User: The target here is a CSD domain-containing protein from bacteria. Its binding face puts exposed aromatics, Tyr and Phe, beside a rim rich in Arg, with Glu and Lys close by. So a binder must cover greasy rings and satisfy charge at once. How should I think about that, starting from an antibody Fv?
Target sequence: MAKMTGTVKWFSARRGYGFISDETEKDYFVHFSEIQTEGFRTLKPGQQVTFEAAEDEQGRELAKEVYPEDAVAEEEELGTSEAGL
Starting design, VH then VL: VH: QVQLQQPGAELVKPGASVKLSCKASGYTFTDDYMHWVKQRPGRGLEWIGRIIVELGYIAYNEKFKSKATLTVDKPSSTAYMALSSLTSADSAVYYCARNGFNPYNPKDYWGQGTTLTVSS VL: QAVVTQESALTTSPGETVTLTCRSSTGAAVNLGIFNWVQEKPDHLFTGLIGGTSNRLPGVPARFSGSLIGDKAALTITGGQTEDEAIYFCALEYNLAVVFGGGTKLTVL

Reply: Think of it as two jobs side by side. Flat, nonpolar side chains can cover the rings, while polar or charged ones must find partners on the rim, since a buried charge without one is costly. Numbering runs sequentially along each chain. Both the structures and the verdicts below come from computation, with no laboratory measurement behind any of them.

User: Start with VH p.Tyr104Phe / VL p.Asn95Lys, in CDR-H3 and CDR-L3. In the starting design, VH Tyr104 lies on target Phe32 and Arg41 and its side chain hydrogen-bonds to the backbone of Arg41. What happens?

Reply: This variant is more likely to bind, by the model, and becomes the reference. VH Phe104 gives up that hydrogen bond but now packs against target Ala13, Arg14, Gly16, Phe32, Phe40 and Arg41. VL Lys95 keeps the backbone pairing with target Ser33 that Asn95 had, and adds packing on Glu34 and a salt bridge with Glu65. Wider nonpolar cover and a new charge pair may both help; the swaps come together, so neither earns the credit alone.

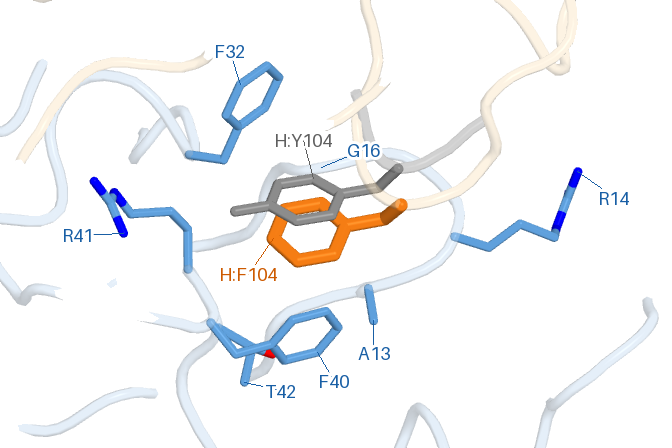
VH p.Tyr104Phe, old side chain gray and new one orange, with target residues in blue, including Phe32, Phe40 and Arg41. These views use one predicted model apiece and draw its polar contacts as dashes; the discussion ignores those that don't recur across predictions.

User: Now VH p.Phe104Leu / VL p.Leu32Gly, the second in CDR-L1. VL Leu32 packs on target Gln36, Thr37 and Glu38, and its backbone hydrogen-bonds to Arg41. Does trimming both side chains matter?

Reply: It is predicted to impair binding, so the reference stays. VH Leu104 holds no lasting contact with the target, and VL Gly32 only grazes Arg41. VL Asn31 also leaves Glu38, and VL Lys95 loses its pairing with Ser33, though VH Phe101 now packs on Phe32. The likely reason is the contact lost across both chains, but the pair doesn't show which swap does the harm.

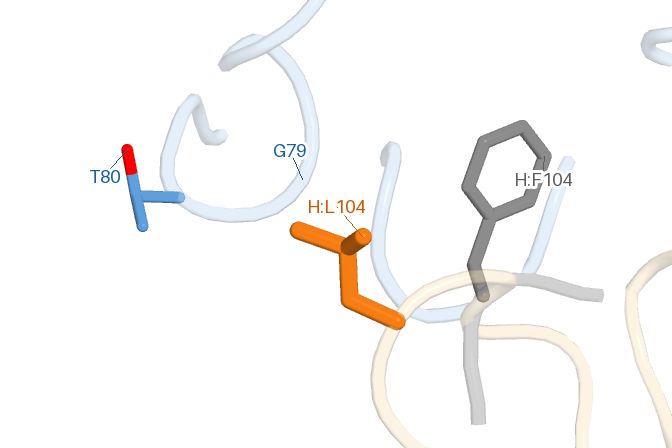
VH p.Phe104Leu, with the old binder laid onto the new pose and target residues Gly79 and Thr80 drawn.

User: Next, VH p.Tyr33Glu / VL p.Glu93Leu, in CDR-H1 and CDR-L3. VH Tyr33 packs on target Tyr17 and His31, and its side chain hydrogen-bonds to His31 and to the backbone of Arg15. VL Glu93 lies against Phe32. What does the model make of it?

Reply: A large predicted gain, and this variant becomes the reference. VH Glu33 keeps only the hydrogen bond to target His31, while VL Leu93 covers Phe32 and Ser33. Elsewhere, VH Asn102 now packs on Phe32 and the VH Asn105 side chain hydrogen-bonds to the backbone of Arg14; VH Tyr60 leaves Glu57, and VL Lys95 loses its pairing with Ser33. One inference is that charge now sits better: an acid near Arg15 and His31, a nonpolar side chain on Phe32. The share of each swap is unknown.

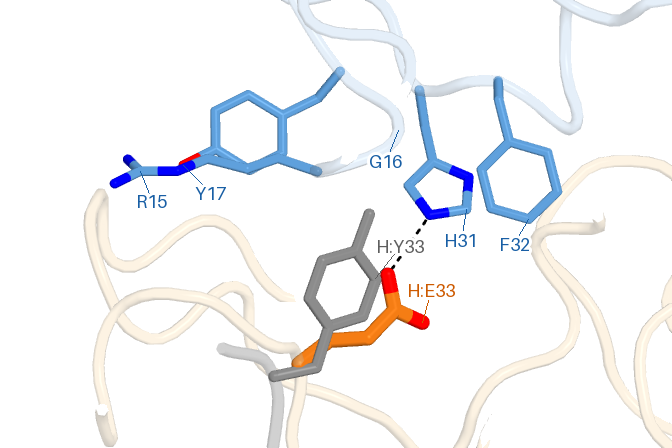
VH p.Tyr33Glu, with target residues Arg15, Tyr17, His31 and Phe32 among those drawn.

User: What about VH p.Phe101Ile / VH p.Asn105Asp, both in CDR-H3? Phe101 only brushes target Phe32, whereas Asn105 packs on Arg14 as well as bonding to its backbone.

Reply: The variant scores far below the reference, which is kept. VH Ile101 does pack on target Phe32, and so does Pro103, but Asp105 has no lasting contact, Asn102 leaves Phe32, and Lys107 ends up near Arg14, positive beside positive. Losing the Asn105 hydrogen bond is a plausible cause. Charge alone would not predict this, since an acid should suit Arg14.

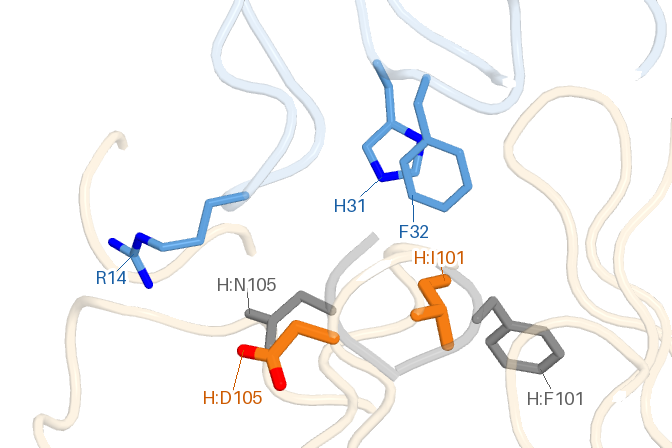
VH p.Asn105Asp and VH p.Phe101Ile, with target residues Arg14, His31 and Phe32 drawn.

User: Try VH p.Ile58Thr / VL p.Leu57Ile, in CDR-H2 and CDR-L2. VH Ile58 just touches target Arg60, and VL Leu57 touches nothing on the target.

Reply: Predicted binding is essentially unchanged, and the reference stands. VH Thr58 grazes target Asp56, Glu57 and Arg60, VL Ile57 still reaches nothing, and VH Tyr60 regains packing on Glu57. Both positions sit at or beyond the edge of the interface, which probably explains the indifference.

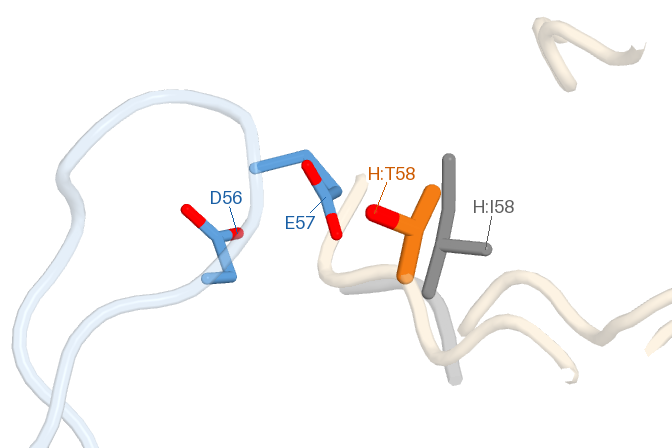
VH p.Ile58Thr, with target residues Asp56 and Glu57 drawn.

User: And VH p.Val53Pro / VL p.Ser54Thr, again in CDR-H2 and CDR-L2?

Reply: The model sees no real difference, so nothing is carried forward. Neither residue has lasting contact with the target before or after, so there is little at the interface for these swaps to alter.

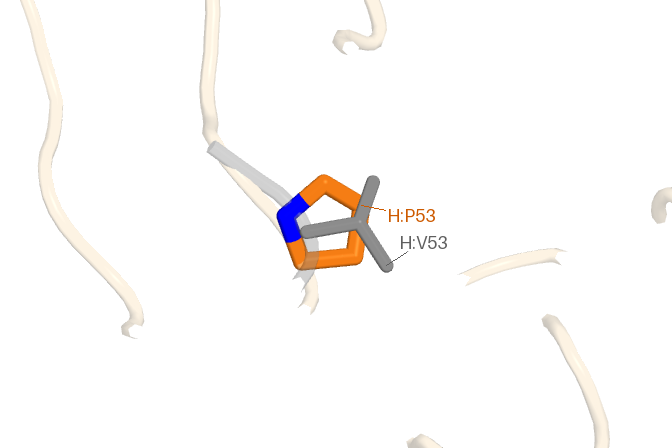
VH p.Val53Pro, with no target residue close enough to be drawn.

User: Then VL p.Asn31Arg / VL p.Ile34Leu, both in CDR-L1. Asn31 packs on target Glu38, and Ile34 on Phe32. Does a positive charge help here?

Reply: Not measurably, by the model: this variant scores level with the reference, which remains. VL Arg31 forms a salt bridge with target Glu38, and Leu34 covers Phe32 and Arg41. VL Lys95 regains backbone hydrogen bonding with Ser33 as Leu96 loses its own. The contacts look richer, yet they don't explain why no gain is predicted.

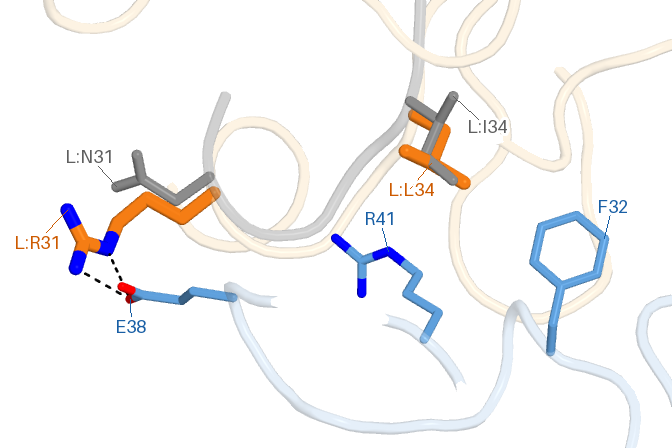
VL p.Asn31Arg and VL p.Ile34Leu, with target residues Phe32, Glu38 and Arg41 drawn.

User: What if VL p.Ile34Leu is joined instead by the CDR-H2 swap, as VH p.Val53Pro / VL p.Ile34Leu?

Reply: Again it is about as likely to bind, by the model, and the reference holds. VL Leu34 packs on target Phe32 just as Ile34 does, a fair exchange of similar nonpolar side chains. VH Pro53 still touches nothing, though VH Lys107 comes near Arg14, a like charge.

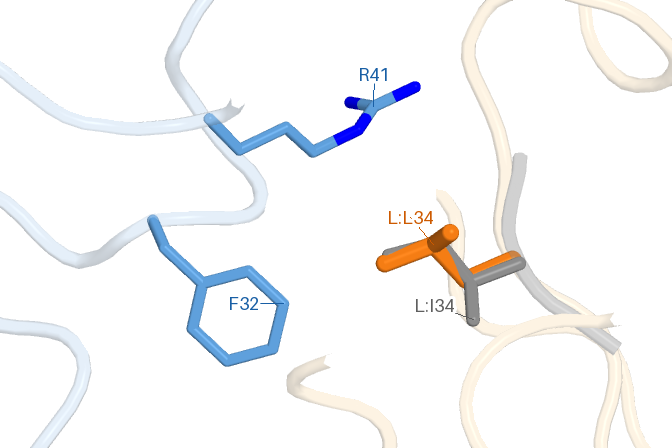
VL p.Ile34Leu, with target residues Phe32 and Arg41 drawn.

User: Next is VL p.Leu32Asp / VL p.Leu96Ile, in CDR-L1 and CDR-L3. In the reference, Leu32 meets target Arg41 through its backbone; Leu96 packs on His31 and Glu34 and gives a backbone hydrogen bond to Ser33.

Reply: No predicted change, so the reference is kept. VL Asp32 preserves the backbone hydrogen bond to target Arg41, which any side chain could in principle allow. VL Ile96 merely grazes Ser33 and Glu34, while Lys95 takes up a backbone hydrogen bond to Ser33. VL Asn31 loses its packing on Glu38.

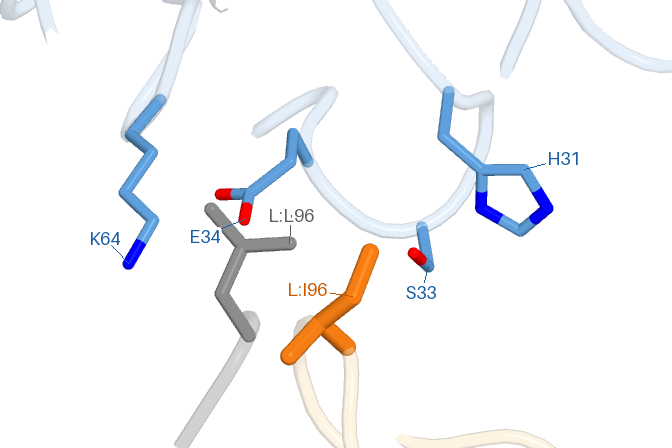
VL p.Leu96Ile, with target residues His31, Ser33, Glu34 and Lys64 drawn.

User: Back to CDR-H3 with VH p.Phe104Gly / VL p.Asn31Thr. In the current reference, VH Phe104 packs on target Ala13, Phe40 and Thr42. Can it lose its whole side chain?

Reply: By the model, yes: the variant scores about the same, and the reference stays. VH Gly104 barely reaches target Ala13 and Arg14, and VH Asn105 loses its hydrogen bond to the Arg14 backbone. VL Thr31 still packs on Glu38, and VH Tyr60 returns to Glu57. The contacts don't explain this tolerance. It also warns against blaming the earlier loss with Leu104 simply on a missing ring, although the reference has changed since then.

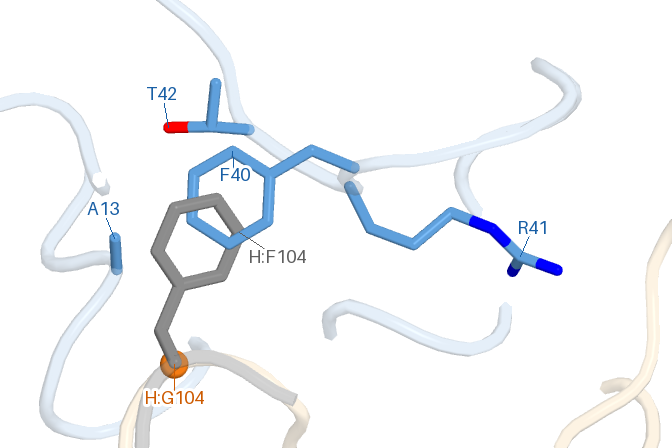
VH p.Phe104Gly, with target residues Ala13, Phe40, Arg41 and Thr42 drawn.

User: And VL p.Leu32Gly / VL p.Leu96Ile, with glycine at 32 in place of aspartate?

Reply: Binding is predicted to hold steady, and the reference is unchanged. VL Gly32 keeps the backbone hydrogen bond to target Arg41, and Ile96 still packs on Glu34. Lys95 supplies a backbone hydrogen bond to Ser33 as Leu96's disappears, and Asn31 leaves Glu38. Here the side chain at 32 seems to matter little, presumably because the backbone makes the contact.

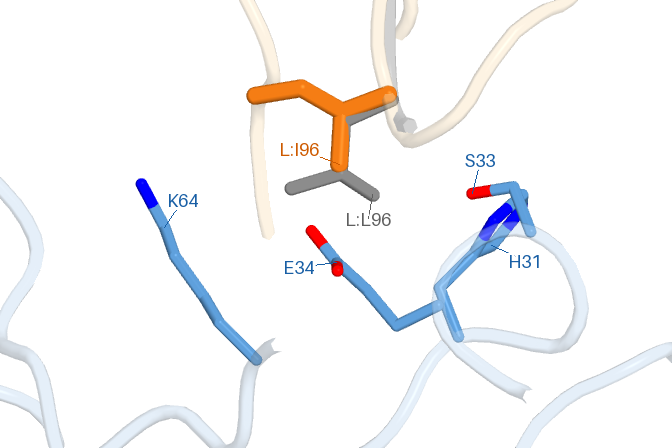
VL p.Leu96Ile in the variant with VL p.Leu32Gly, with target residues His31, Ser33, Glu34 and Lys64 drawn.

User: Consider VH p.Gly56Ser / VH p.Tyr57Pro, neighbours in CDR-H2. The Gly56 backbone hydrogen-bonds to target Arg60, and Tyr57 packs on Phe19, Phe29, Arg60 and Leu62.

Reply: This one is less likely to bind, by the model, so the reference remains. VH Ser56 loses the hydrogen bond to target Arg60, and Pro57 covers only Phe29 and Arg60. The smaller, non-aromatic side chain plausibly leaves the ring patch exposed, but the lost bond next door may contribute too.

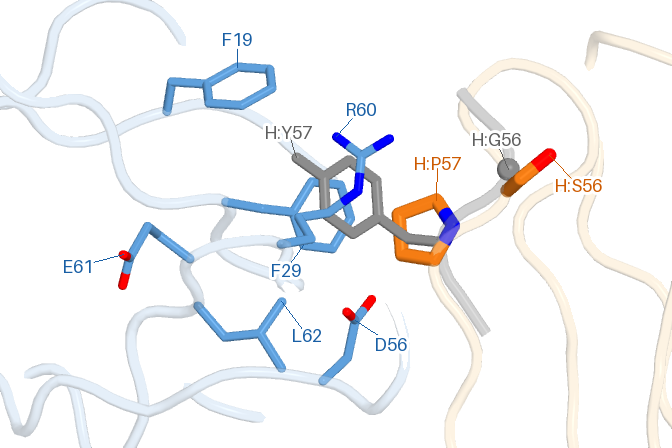
VH p.Tyr57Pro and VH p.Gly56Ser, with target residues Phe19, Phe29, Arg60 and Leu62 among those drawn.

User: Now VH p.Asn102Val / VL p.Leu93Glu, in CDR-H3 and CDR-L3. The VH Asn102 side chain hydrogen-bonds to the backbone of target Ala13 and Arg14 and packs on Phe32.

Reply: A predicted loss, and the reference is kept. VH Val102 packs on target Arg15, Gly16 and Phe32 but cannot make Asn's side-chain hydrogen bonds. VL Glu93 still packs on Phe32, no longer on Ser33. New contacts from VH Arg50 to His31, Tyr60 to Glu57 and Pro103 to Arg41 don't make up for it. The missing polar group is a reasonable suspect, but returning an acid to VL 93 may share the blame.

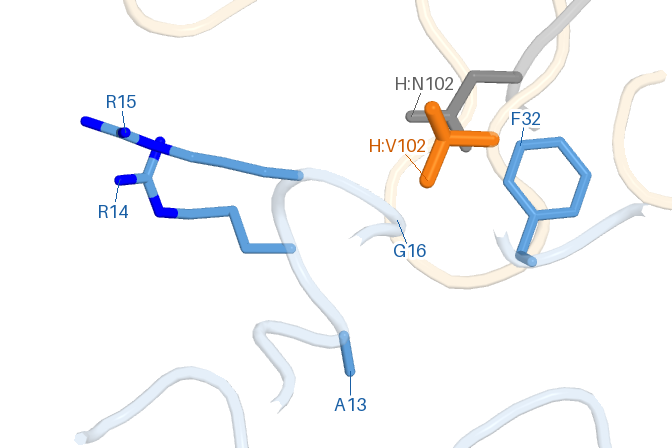
VH p.Asn102Val, with target residues Ala13, Arg14, Arg15, Gly16 and Phe32 drawn.

User: What of VH p.Thr30Pro / VH p.Asp31Asn in CDR-H1? Thr30 brushes target Arg15, and Asp31 forms a salt bridge with it.

Reply: The model rates it on a par with the reference, which stands. VH Pro30 makes no lasting contact, while Asn31 replaces the salt bridge with a hydrogen bond to the same Arg15. That retained polar contact may be enough.

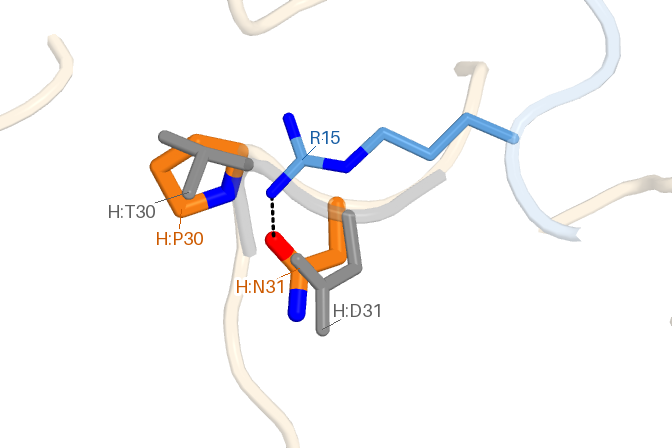
VH p.Asp31Asn and VH p.Thr30Pro, with target residue Arg15 drawn.

User: Also in CDR-H1, VH p.Glu33His, made together with VL p.Ile34Leu?

Reply: It is predicted to impair binding, and the reference holds. The VH His33 side chain trades the hydrogen bond to target His31 for one to the Arg15 backbone. VL Leu34 still packs on Phe32, and that swap is neutral in two other pairings, so suspicion falls on His33. Losing a negative charge near Arg15 is a likely reason.

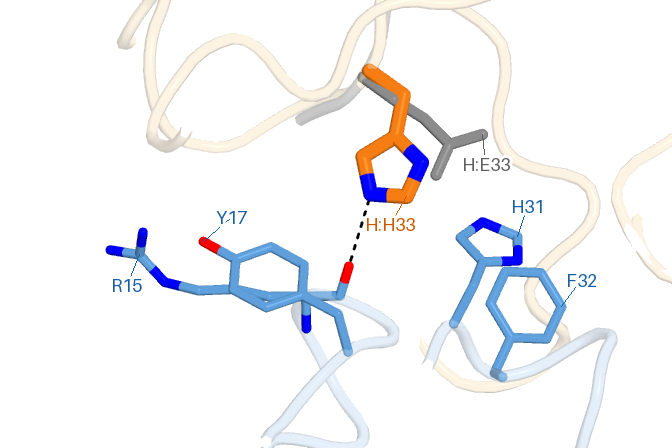
VH p.Glu33His, with target residues Arg15, Tyr17, His31 and Phe32 drawn.

User: Last, VH p.Tyr57Arg / VL p.Leu96Gln?

Reply: A large predicted loss; the reference is retained. The whole pose shifts: VH Arg57 lands on target Leu78 and VL Gln96 on Arg14, abandoning the old contacts of both residues. Putting a positive charge where Tyr57 met Arg60 and a cluster of rings is a plausible cause, though Gln96 may add to it.

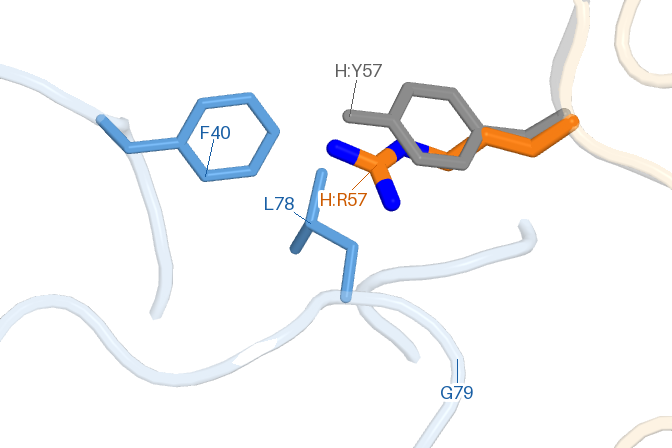
VH p.Tyr57Arg, with the old binder laid onto the new pose and target residues Phe40, Leu78 and Gly79 drawn.

User: So which design comes out best overall?

Reply: The one carrying VH p.Tyr33Glu / VH p.Tyr104Phe / VL p.Glu93Leu / VL p.Asn95Lys. It scores far above the starting design, and its interface is modelled with confidence, though real binding remains unknown.
Final design, VH then VL: VH: QVQLQQPGAELVKPGASVKLSCKASGYTFTDDEMHWVKQRPGRGLEWIGRIIVELGYIAYNEKFKSKATLTVDKPSSTAYMALSSLTSADSAVYYCARNGFNPFNPKDYWGQGTTLTVSS VL: QAVVTQESALTTSPGETVTLTCRSSTGAAVNLGIFNWVQEKPDHLFTGLIGGTSNRLPGVPARFSGSLIGDKAALTITGGQTEDEAIYFCALLYKLAVVFGGGTKLTVL

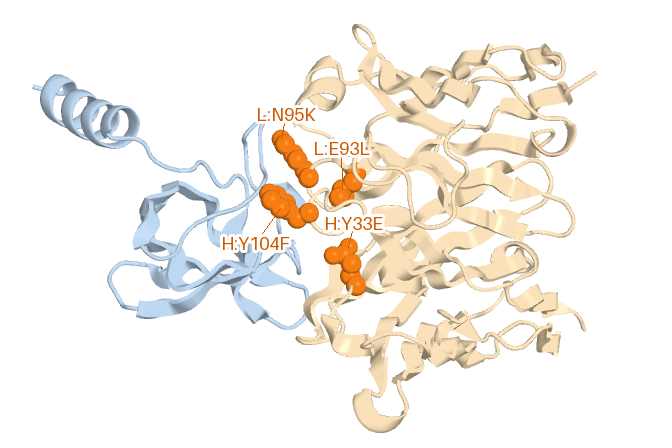
The whole final complex, target pale blue and binder pale orange, with side chains that differ from the start as orange spheres.

User: What does this target want from a binder, then?

Reply: The predictions favor a large aromatic at VH 57, over target Phe19, Phe29, Arg60 and Leu62; avoid Pro and especially Arg there, bearing in mind that each is tried with a second swap. VH Ile52 and Leu55 cover the same ring patch but are never varied. At VH 33, an acid facing His31 near Arg15 is favored over Tyr or His.

In CDR-H3, keep Asn at 102 and 105, whose side chains hydrogen-bond to the target's backbone around Ala13 and Arg14; Val at 102 and Asp at 105 both appear in losing pairs. VH 104 is less clear: Phe arrives with a gain, Leu with a loss, and Gly changes nothing.

On VL, a nonpolar residue at 93 suits Phe32 better than Glu in both pairings that test it, and Lys95 can answer Glu65, though its gain is shared with Phe104. Leu or Ile serves at 34 and 96, while Gln96 appears only in a heavily losing pair. VL 31 and 32 accept varied side chains in the final background, as VH 31 accepts Asp or Asn. VH 53 and 58 and VL 54 and 57 offer little grip, so effort is better spent on the ring patch and the Arg14–Arg15 edge.